A phenylalanine on a surface loop, with a histidine, a tyrosine and a proline nearby, marks this site on a cupin domain-containing protein from Actinomycetota. Every structure and binding outcome here is computed, and none is measured.

Target sequence: MQITRSSTDTQKGPADWFTGDVYIDAVAAPAGTSTFAAAAVHFTPGARTAWHTHPHGQTIFVTEGVGLCQRENAPIEEIRPGDRVFFEPGENHWHGAAPNRFMLHIAMQQNDESGSPVTWGRHVTDEEYGDTPAGARAPAGSGTRATASSSTA

Starting minibinder, 69 residues: MSSFEDFRRSQRFEFLIAMLRAIKRAFGTGEADAEFREEARRYLRRFRRRAGLTREELYEIVEEVLEED

Predicted complex (target, then binder):
Amino acid sequence: MQITRSSTDTQKGPADWFTGDVYIDAVAAPAGTSTFAAAAVHFTPGARTAWHTHPHGQTIFVTEGVGLCQRENAPIEEIRPGDRVFFEPGENHWHGAAPNRFMLHIAMQQNDESGSPVTWGRHVTDEEYGDTPAGARAPAGSGTRATASSSTA
Amino acid sequence: MSSFEDFRRSQRFEFLIAMLRAIKRAFGTGEADAEFREEARRYLRRFRRRAGLTREELYEIVEEVLEED
């Protein structure tokens, strides 16, 4: 039995793979014959992943705040505490916090044979993010932010 | 060296600052509603406890962020 206390080191999500400020606490790491990996991922308001895929899929479980997720060629979906999402193997997607909301989720996936859990793509642009379901609107002159959802189209 | 000074050198401190700046921006723009305020308070309380900070230590950091331009 190995206990890791909650005050241990955390990792800032790299700018290559995230927009905005994100931090990541390890929950489980591959060990021995286990390929399972899990992390607690904390998103500041408007922060999100790049587009990415997982070779064996990914499950996320929302524990706090309000999140957004989208698979390629589908509407953006809002996710709330208690919701869980399964992204299919090879399904290009992103997830993050809604505008003016933070979000925490547990992410869970299996690594592939090379030890890689993910293939990263391009960042989600502010325009793509602005198609999100709106929890709030940016005031005039506040800069670019997500507005009313256009994903329902 | 205190545990608080160790925390202030950590990546968790950097994330706390980023989160507080984002919260401050949301309140400053008038986009923070009551639901967001309650969620932010709950998140900061849990963060404080997990990070081993006293309330006074957290409030000191909050004041530092609020005094930023």

The binder's second helix runs from target Thr10 past Tyr23 and His42 to Pro45. Its third helix covers that phenylalanine, Phe102, and forms salt bridges with target Glu64, Arg80 and Arg101. Each design edits the parent sequence, meaning the best binder so far, and is compared with it.

## Design 1

Met19 to Asn and Glu35 to Tyr make predicted binding much weaker. The complex cannot be modelled reliably, and the edits are dropped. Likely costs are Met19's hydrophobic contact with target Phe102 and Glu35's salt bridges to target Arg80 and Arg101.

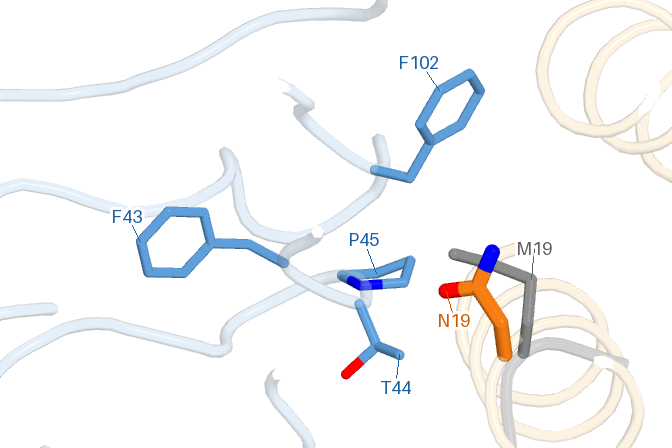
Met19 to Asn near target Thr44 and Phe102, with the old side chain gray, the new one orange and target residues blue. Dashes in these pictures mark polar contacts in a single prediction; the description keeps to bonds found in a majority of the models.

## Design 2

Thr29 to Trp and Ala40 to Val leave predicted affinity about the same. Position 29 stays off the interface, and valine, like alanine, only grazes target Phe102. The parent sequence stands.

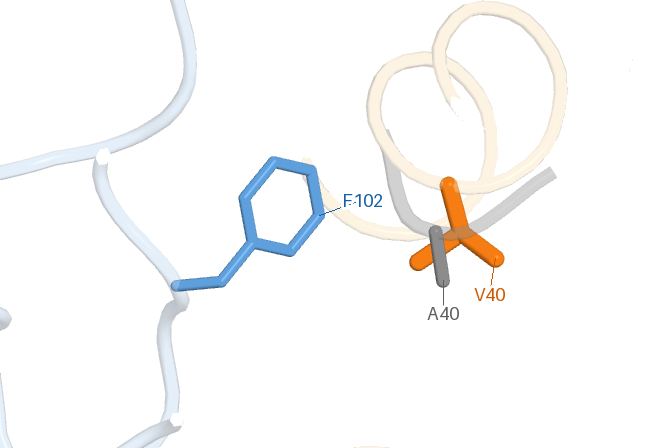
Ala40 to Val beside target Phe102.

## Design 3

Glu31 to Thr, Glu39 to Phe and Arg50 to Asn are expected to reduce affinity sharply. The old residues hydrogen-bond to target Asn100, pair with Arg101 and make a backbone hydrogen bond to Ser6, respectively. No dependable model shows what replaces these contacts, and the edits are discarded.

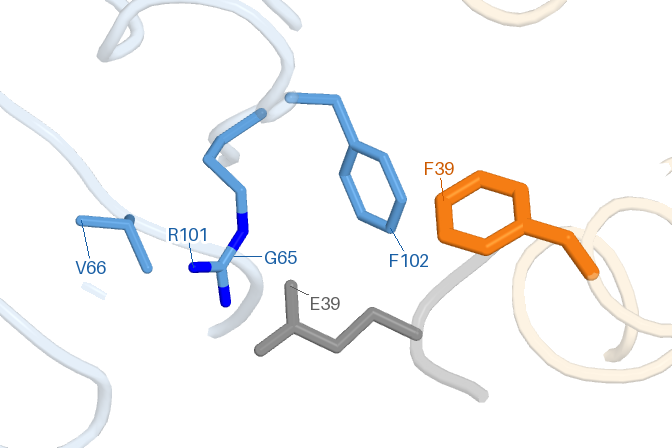
Glu39 to Phe, overlaid on the parent's pose near target Arg101 and Phe102.

## Design 4

With Phe15 to Met, Met19 to Phe and Ala40 to Phe, predicted affinity is much higher. Met15 retains target Tyr23 and His42, while Phe19 spreads across His42, Phe43, Thr44 and Phe102. Phe40 rests against target Phe102, which alanine scarcely reaches, and binder Ile23 gains target Pro45. Fuller hydrophobic coverage probably explains the gain, though no single edit can be credited. This becomes the parent sequence.

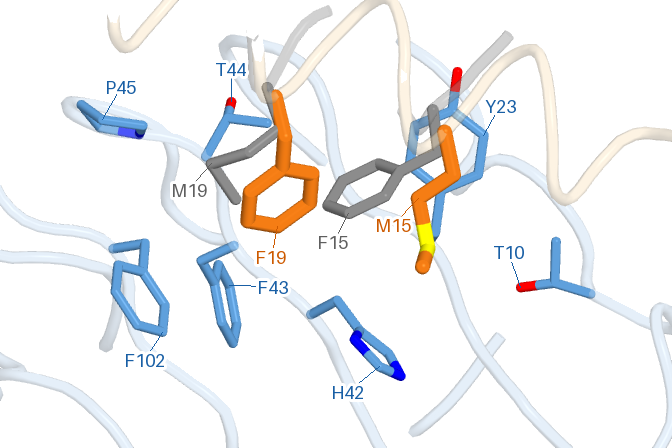
Phe15 to Met and Met19 to Phe near target Tyr23, His42 and Phe102.

## Design 5

Phe7 to Gly and Glu35 to Asn lower predicted affinity greatly, leaving the binder's placement uncertain. Phe7 only brushes target Thr8, but glycine may loosen the first helix, and asparagine lacks the charge to pair with target Arg80 and Arg101. Neither edit is kept.

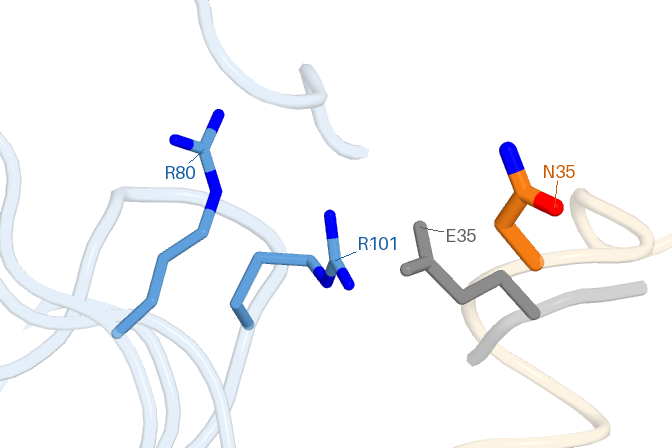
Glu35 to Asn beside target Arg80 and Arg101.

## Design 6

With Met15 to Tyr and Ala18 to Leu, the design is predicted to bind far worse and is set aside. Tyr15 still meets target Tyr23 and His42, but Leu18 loses target Asp21, and binder Phe19 leaves target His42 and Phe43. The added bulk may disturb how the second helix sits.

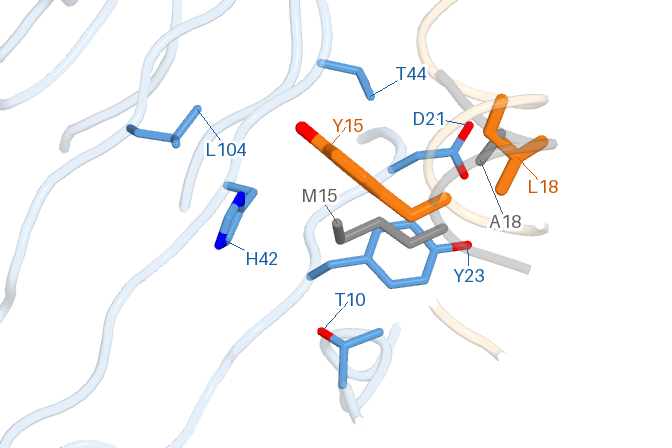
Met15 to Tyr and Ala18 to Leu near target Asp21, Tyr23 and His42.

## Design 7

Glu31 to Ile and Phe40 to His weaken predicted binding. Each keeps its target partner, Asn100 and Phe102 respectively, but binder Ile23 loses target Pro45 and binder Phe36 loses target Phe102. The more polar histidine may support the surrounding packing less well. The parent sequence is unchanged.

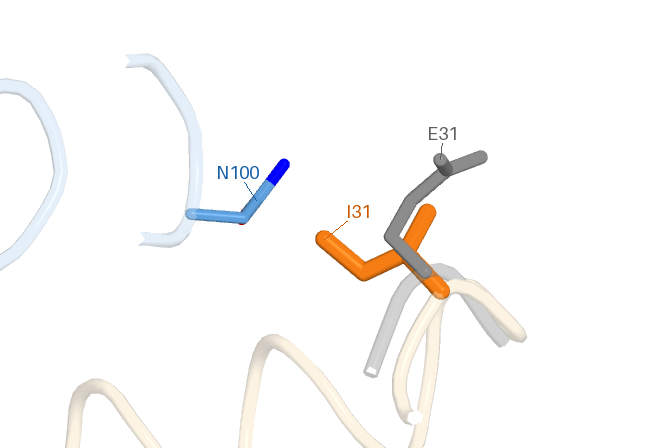
Glu31 to Ile beside target Asn100.

## Design 8

After Ala22 to Ile and Phe36 to Met, predicted affinity is much lower. Ile22 adds target Thr44, but binder Ile23 leaves target Pro45, and Met36 misses target Phe102. Crowding near the proline, the lost aromatic contact or both could be responsible. Both edits are dropped.

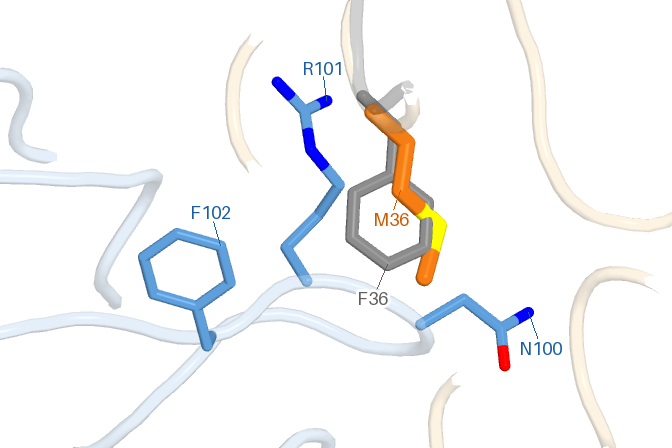
Phe36 to Met near target Asn100, Arg101 and Phe102.

## Design 9

Glu14 to Ile, Glu39 to Gln and Arg50 to Leu leave predicted binding essentially unchanged. Gln39 trades the salt bridge with target Arg101 for a hydrogen bond to the Gly65 backbone, while binder Asp33 takes up that arginine, perhaps compensating. Positions 14 and 50 remain marginal contacts. The parent sequence stays.

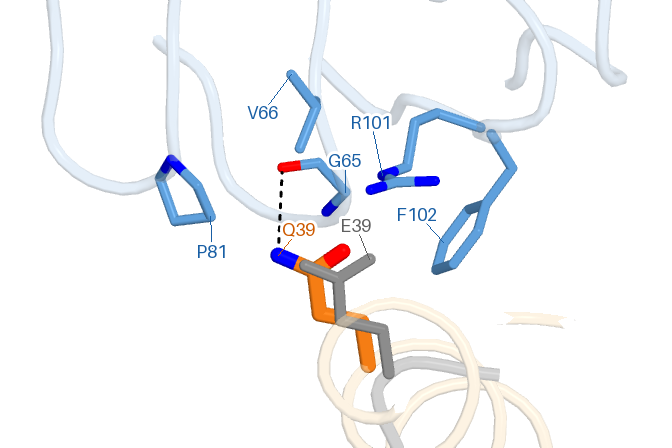
Glu39 to Gln near target Gly65, Arg101 and Phe102.

## Design 10

Gln11 to Lys and Phe19 to Met are expected to enhance affinity. Lys11 stays against target Thr10, and Met19 keeps Thr44 and Phe102 while giving up His42 and Phe43. The benefit may be indirect, since new hydrogen bonds join binder Arg12 to target Thr10 and binder Glu14 to target Tyr23. Both edits enter the parent sequence.

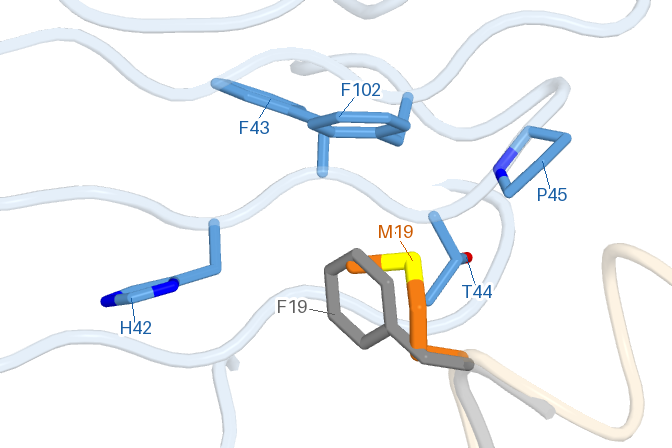
Phe19 to Met near target His42, Phe43, Thr44 and Phe102.

## Design 11

With Met19 to Gln and Tyr43 to Leu, predicted binding is far weaker. Both still touch target Phe102, but Gln19 loses target Thr44 and Leu43 loses target Leu104. Binder Phe40 also leaves target Phe102. A more polar side chain and a shorter one plausibly thin the hydrophobic cluster, and neither is retained.

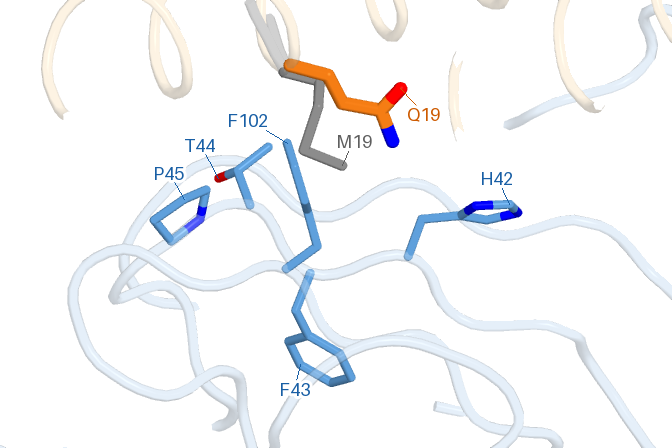
Met19 to Gln near target Thr44 and Phe102.

## Design 12

Lys11 to Gln, Ala22 to Met and Glu39 to Phe cut predicted affinity steeply and are not kept. No trustworthy binding geometry emerges. Glutamine at 11 is tolerated in earlier parents, so suspicion falls on extra bulk against target Pro45 and on an aromatic ring replacing the acid beside target Arg101.

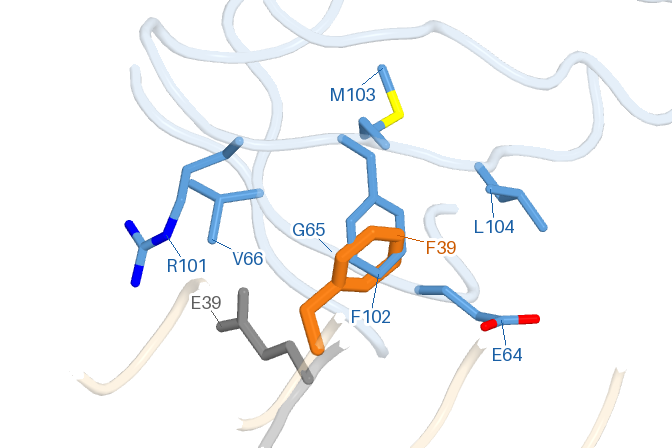
Glu39 to Phe, overlaid on the parent's pose near target Gly65, Arg101 and Phe102.

## Design 13

With Ala18 to Lys and Ala26 to Ile, the design is predicted to bind better and becomes the parent sequence. Ile26 reaches target Pro45 as well as Asn100. Lys18 keeps target Asp21 and Tyr23 but nears the like-charged target Lys12, which now pairs with binder Glu14. The added contacts appear to outweigh that repulsion and the lost bridge between binder Glu35 and target Arg101.

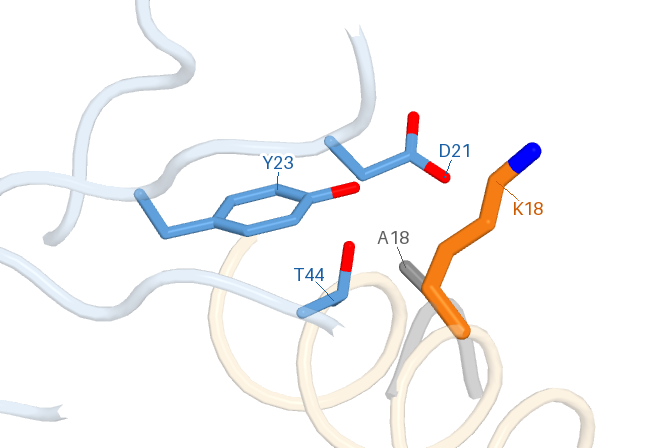
Ala18 to Lys near target Asp21, Tyr23 and Thr44.

## Design 14

Ser10 to Thr, Tyr43 to Ile and Ala51 to Ser lower predicted affinity. Only position 43 consistently meets the target. Isoleucine there touches target Glu64 and Phe102 but gives up tyrosine's hydrogen bond and packing with His42, a possible cost. The edits are discarded.

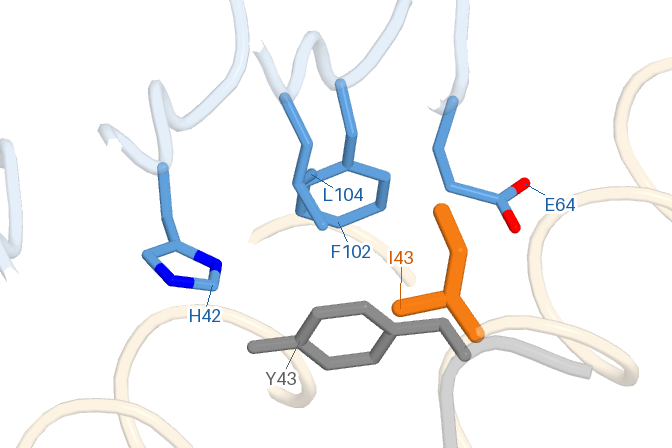
Tyr43 to Ile near target His42, Glu64 and Phe102.

## Design 15

Gly28 to Arg and Tyr43 to Ile leave predicted affinity roughly level. Arg28 finds no lasting partner on the target, and Ile43 again loses target His42, so that loss can be tolerated. The contacts do not clearly explain the difference from Design 14. The parent sequence stands.

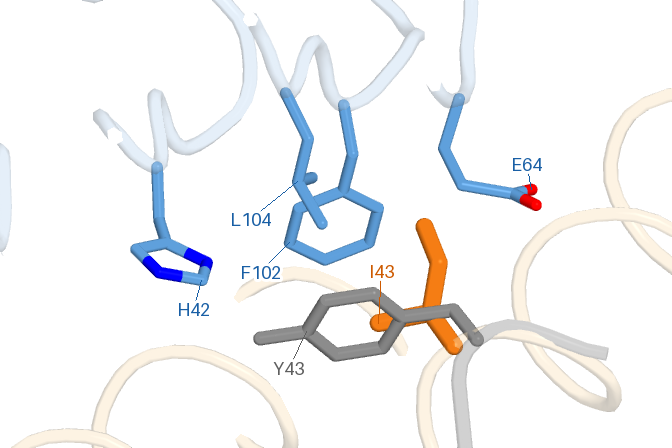
Tyr43 to Ile beside target His42 and Phe102.

## Design 16

Phe27 to Ala and Tyr43 to Ile are expected to reduce affinity. Ile43 behaves as before, and position 27 lies off the interface. Removing its ring may weaken the binder's own packing, which the target contacts cannot confirm. Neither edit is carried forward.

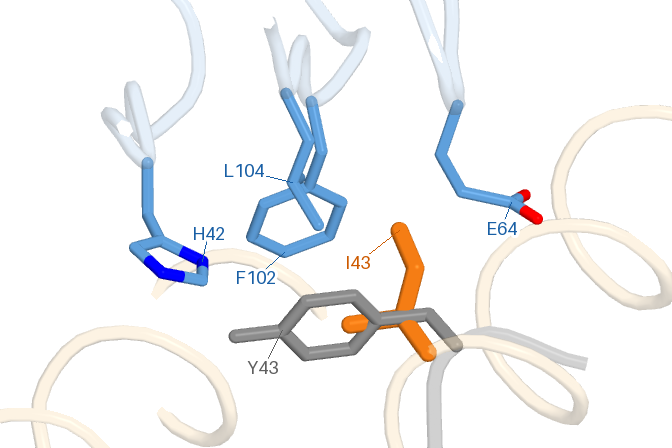
Tyr43 to Ile among target His42, Glu64, Phe102 and Leu104.

## Design 17

After Arg12 to Asn and Met15 to Trp, predicted binding is much weaker. Arg12 hydrogen-bonds to target Ser6, Thr8 and Thr10 and pairs with Asp25, whereas the short, neutral asparagine only skims that loop. Trp15 adds target Phe43 and Thr44, apparently without compensating. Both edits are dropped.

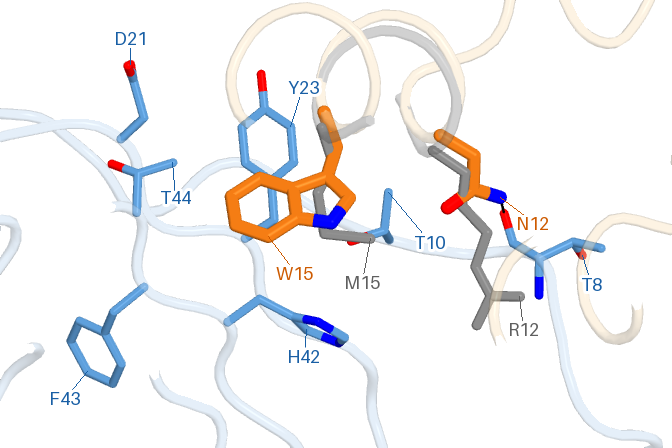
Arg12 to Asn and Met15 to Trp near target Thr8, Thr10, Tyr23 and His42.

## Design 18

With Arg12 to Ile, Ile23 to Leu and Arg46 to Pro, the design is predicted to bind far worse. Leu23 keeps target Pro45, but Ile12 replaces arginine's polar network with simple packing against target Thr8. Pro46 loses the salt bridge to target Glu64 and may distort the third helix. The parent sequence stays.

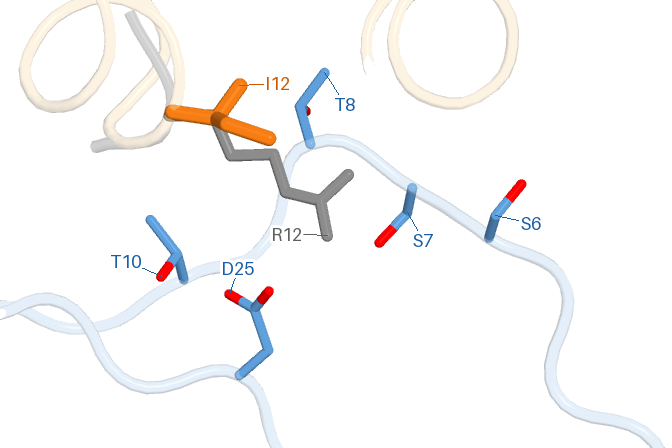
Arg12 to Ile near target Ser6, Thr8, Thr10 and Asp25.

## Design 19

Lys11 to Ser, Glu39 to Trp and Arg50 to Ser make predicted affinity much lower. Ser11 gains a hydrogen bond to the backbone of target Thr10, but Trp39 loses target Arg101 and Ser50 loses the hydrogen bond to target Ser6. Since Design 9 tolerates a neutral residue at 39, bulk may matter more than charge there. The edits are not kept.

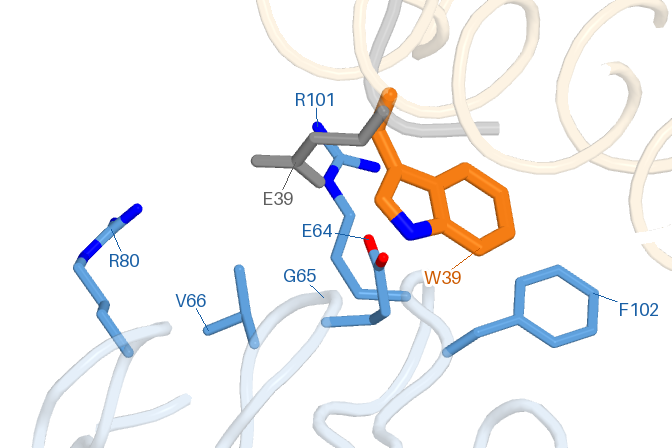
Glu39 to Trp near target Gly65, Arg101 and Phe102.

## What this target wants

Design 13 is the best overall, with predicted binding far stronger than the start. It carries Gln11 to Lys, Phe15 to Met, Ala18 to Lys, Ala26 to Ile and Ala40 to Phe, with position 19 back at methionine.

Final sequence: MSSFEDFRRSKRFEMLIKMLRAIKRIFGTGEADAEFREEFRRYLRRFRRRAGLTREELYEIVEEVLEED

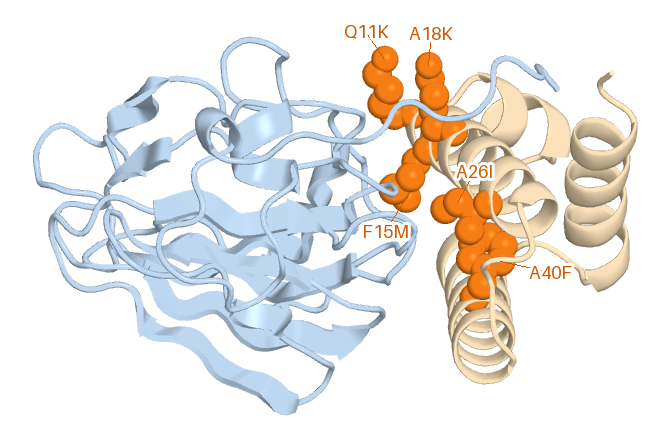
The final complex, with the target pale blue, the binder pale orange and side chains that differ from the start as orange spheres.

Every design combines edits, so preferences at single positions are inferences. The predictions favor hydrophobic cover for target Phe102 from binder Met19, Phe36, Phe40 and Tyr43. Phenylalanine also serves at 19, while isoleucine at 43 is at best neutral. They favor a flexible Met15 against target Tyr23 and His42, and a small Ala22 with Ile23 and Ile26 around target Pro45.

Around this core, the predictions favor complementary charges: binder Arg12 for target Asp25 and the Ser6 to Thr10 loop, binder Glu35 for target Arg80, binder Glu39 for target Arg101, and binder Arg46 for target Glu64. Glutamine is tolerated at 39. They argue against polar amides at binder position 19, aromatic rings at 39, extra bulk at 15 or 22, and removing the charge at 12, 35 or 46.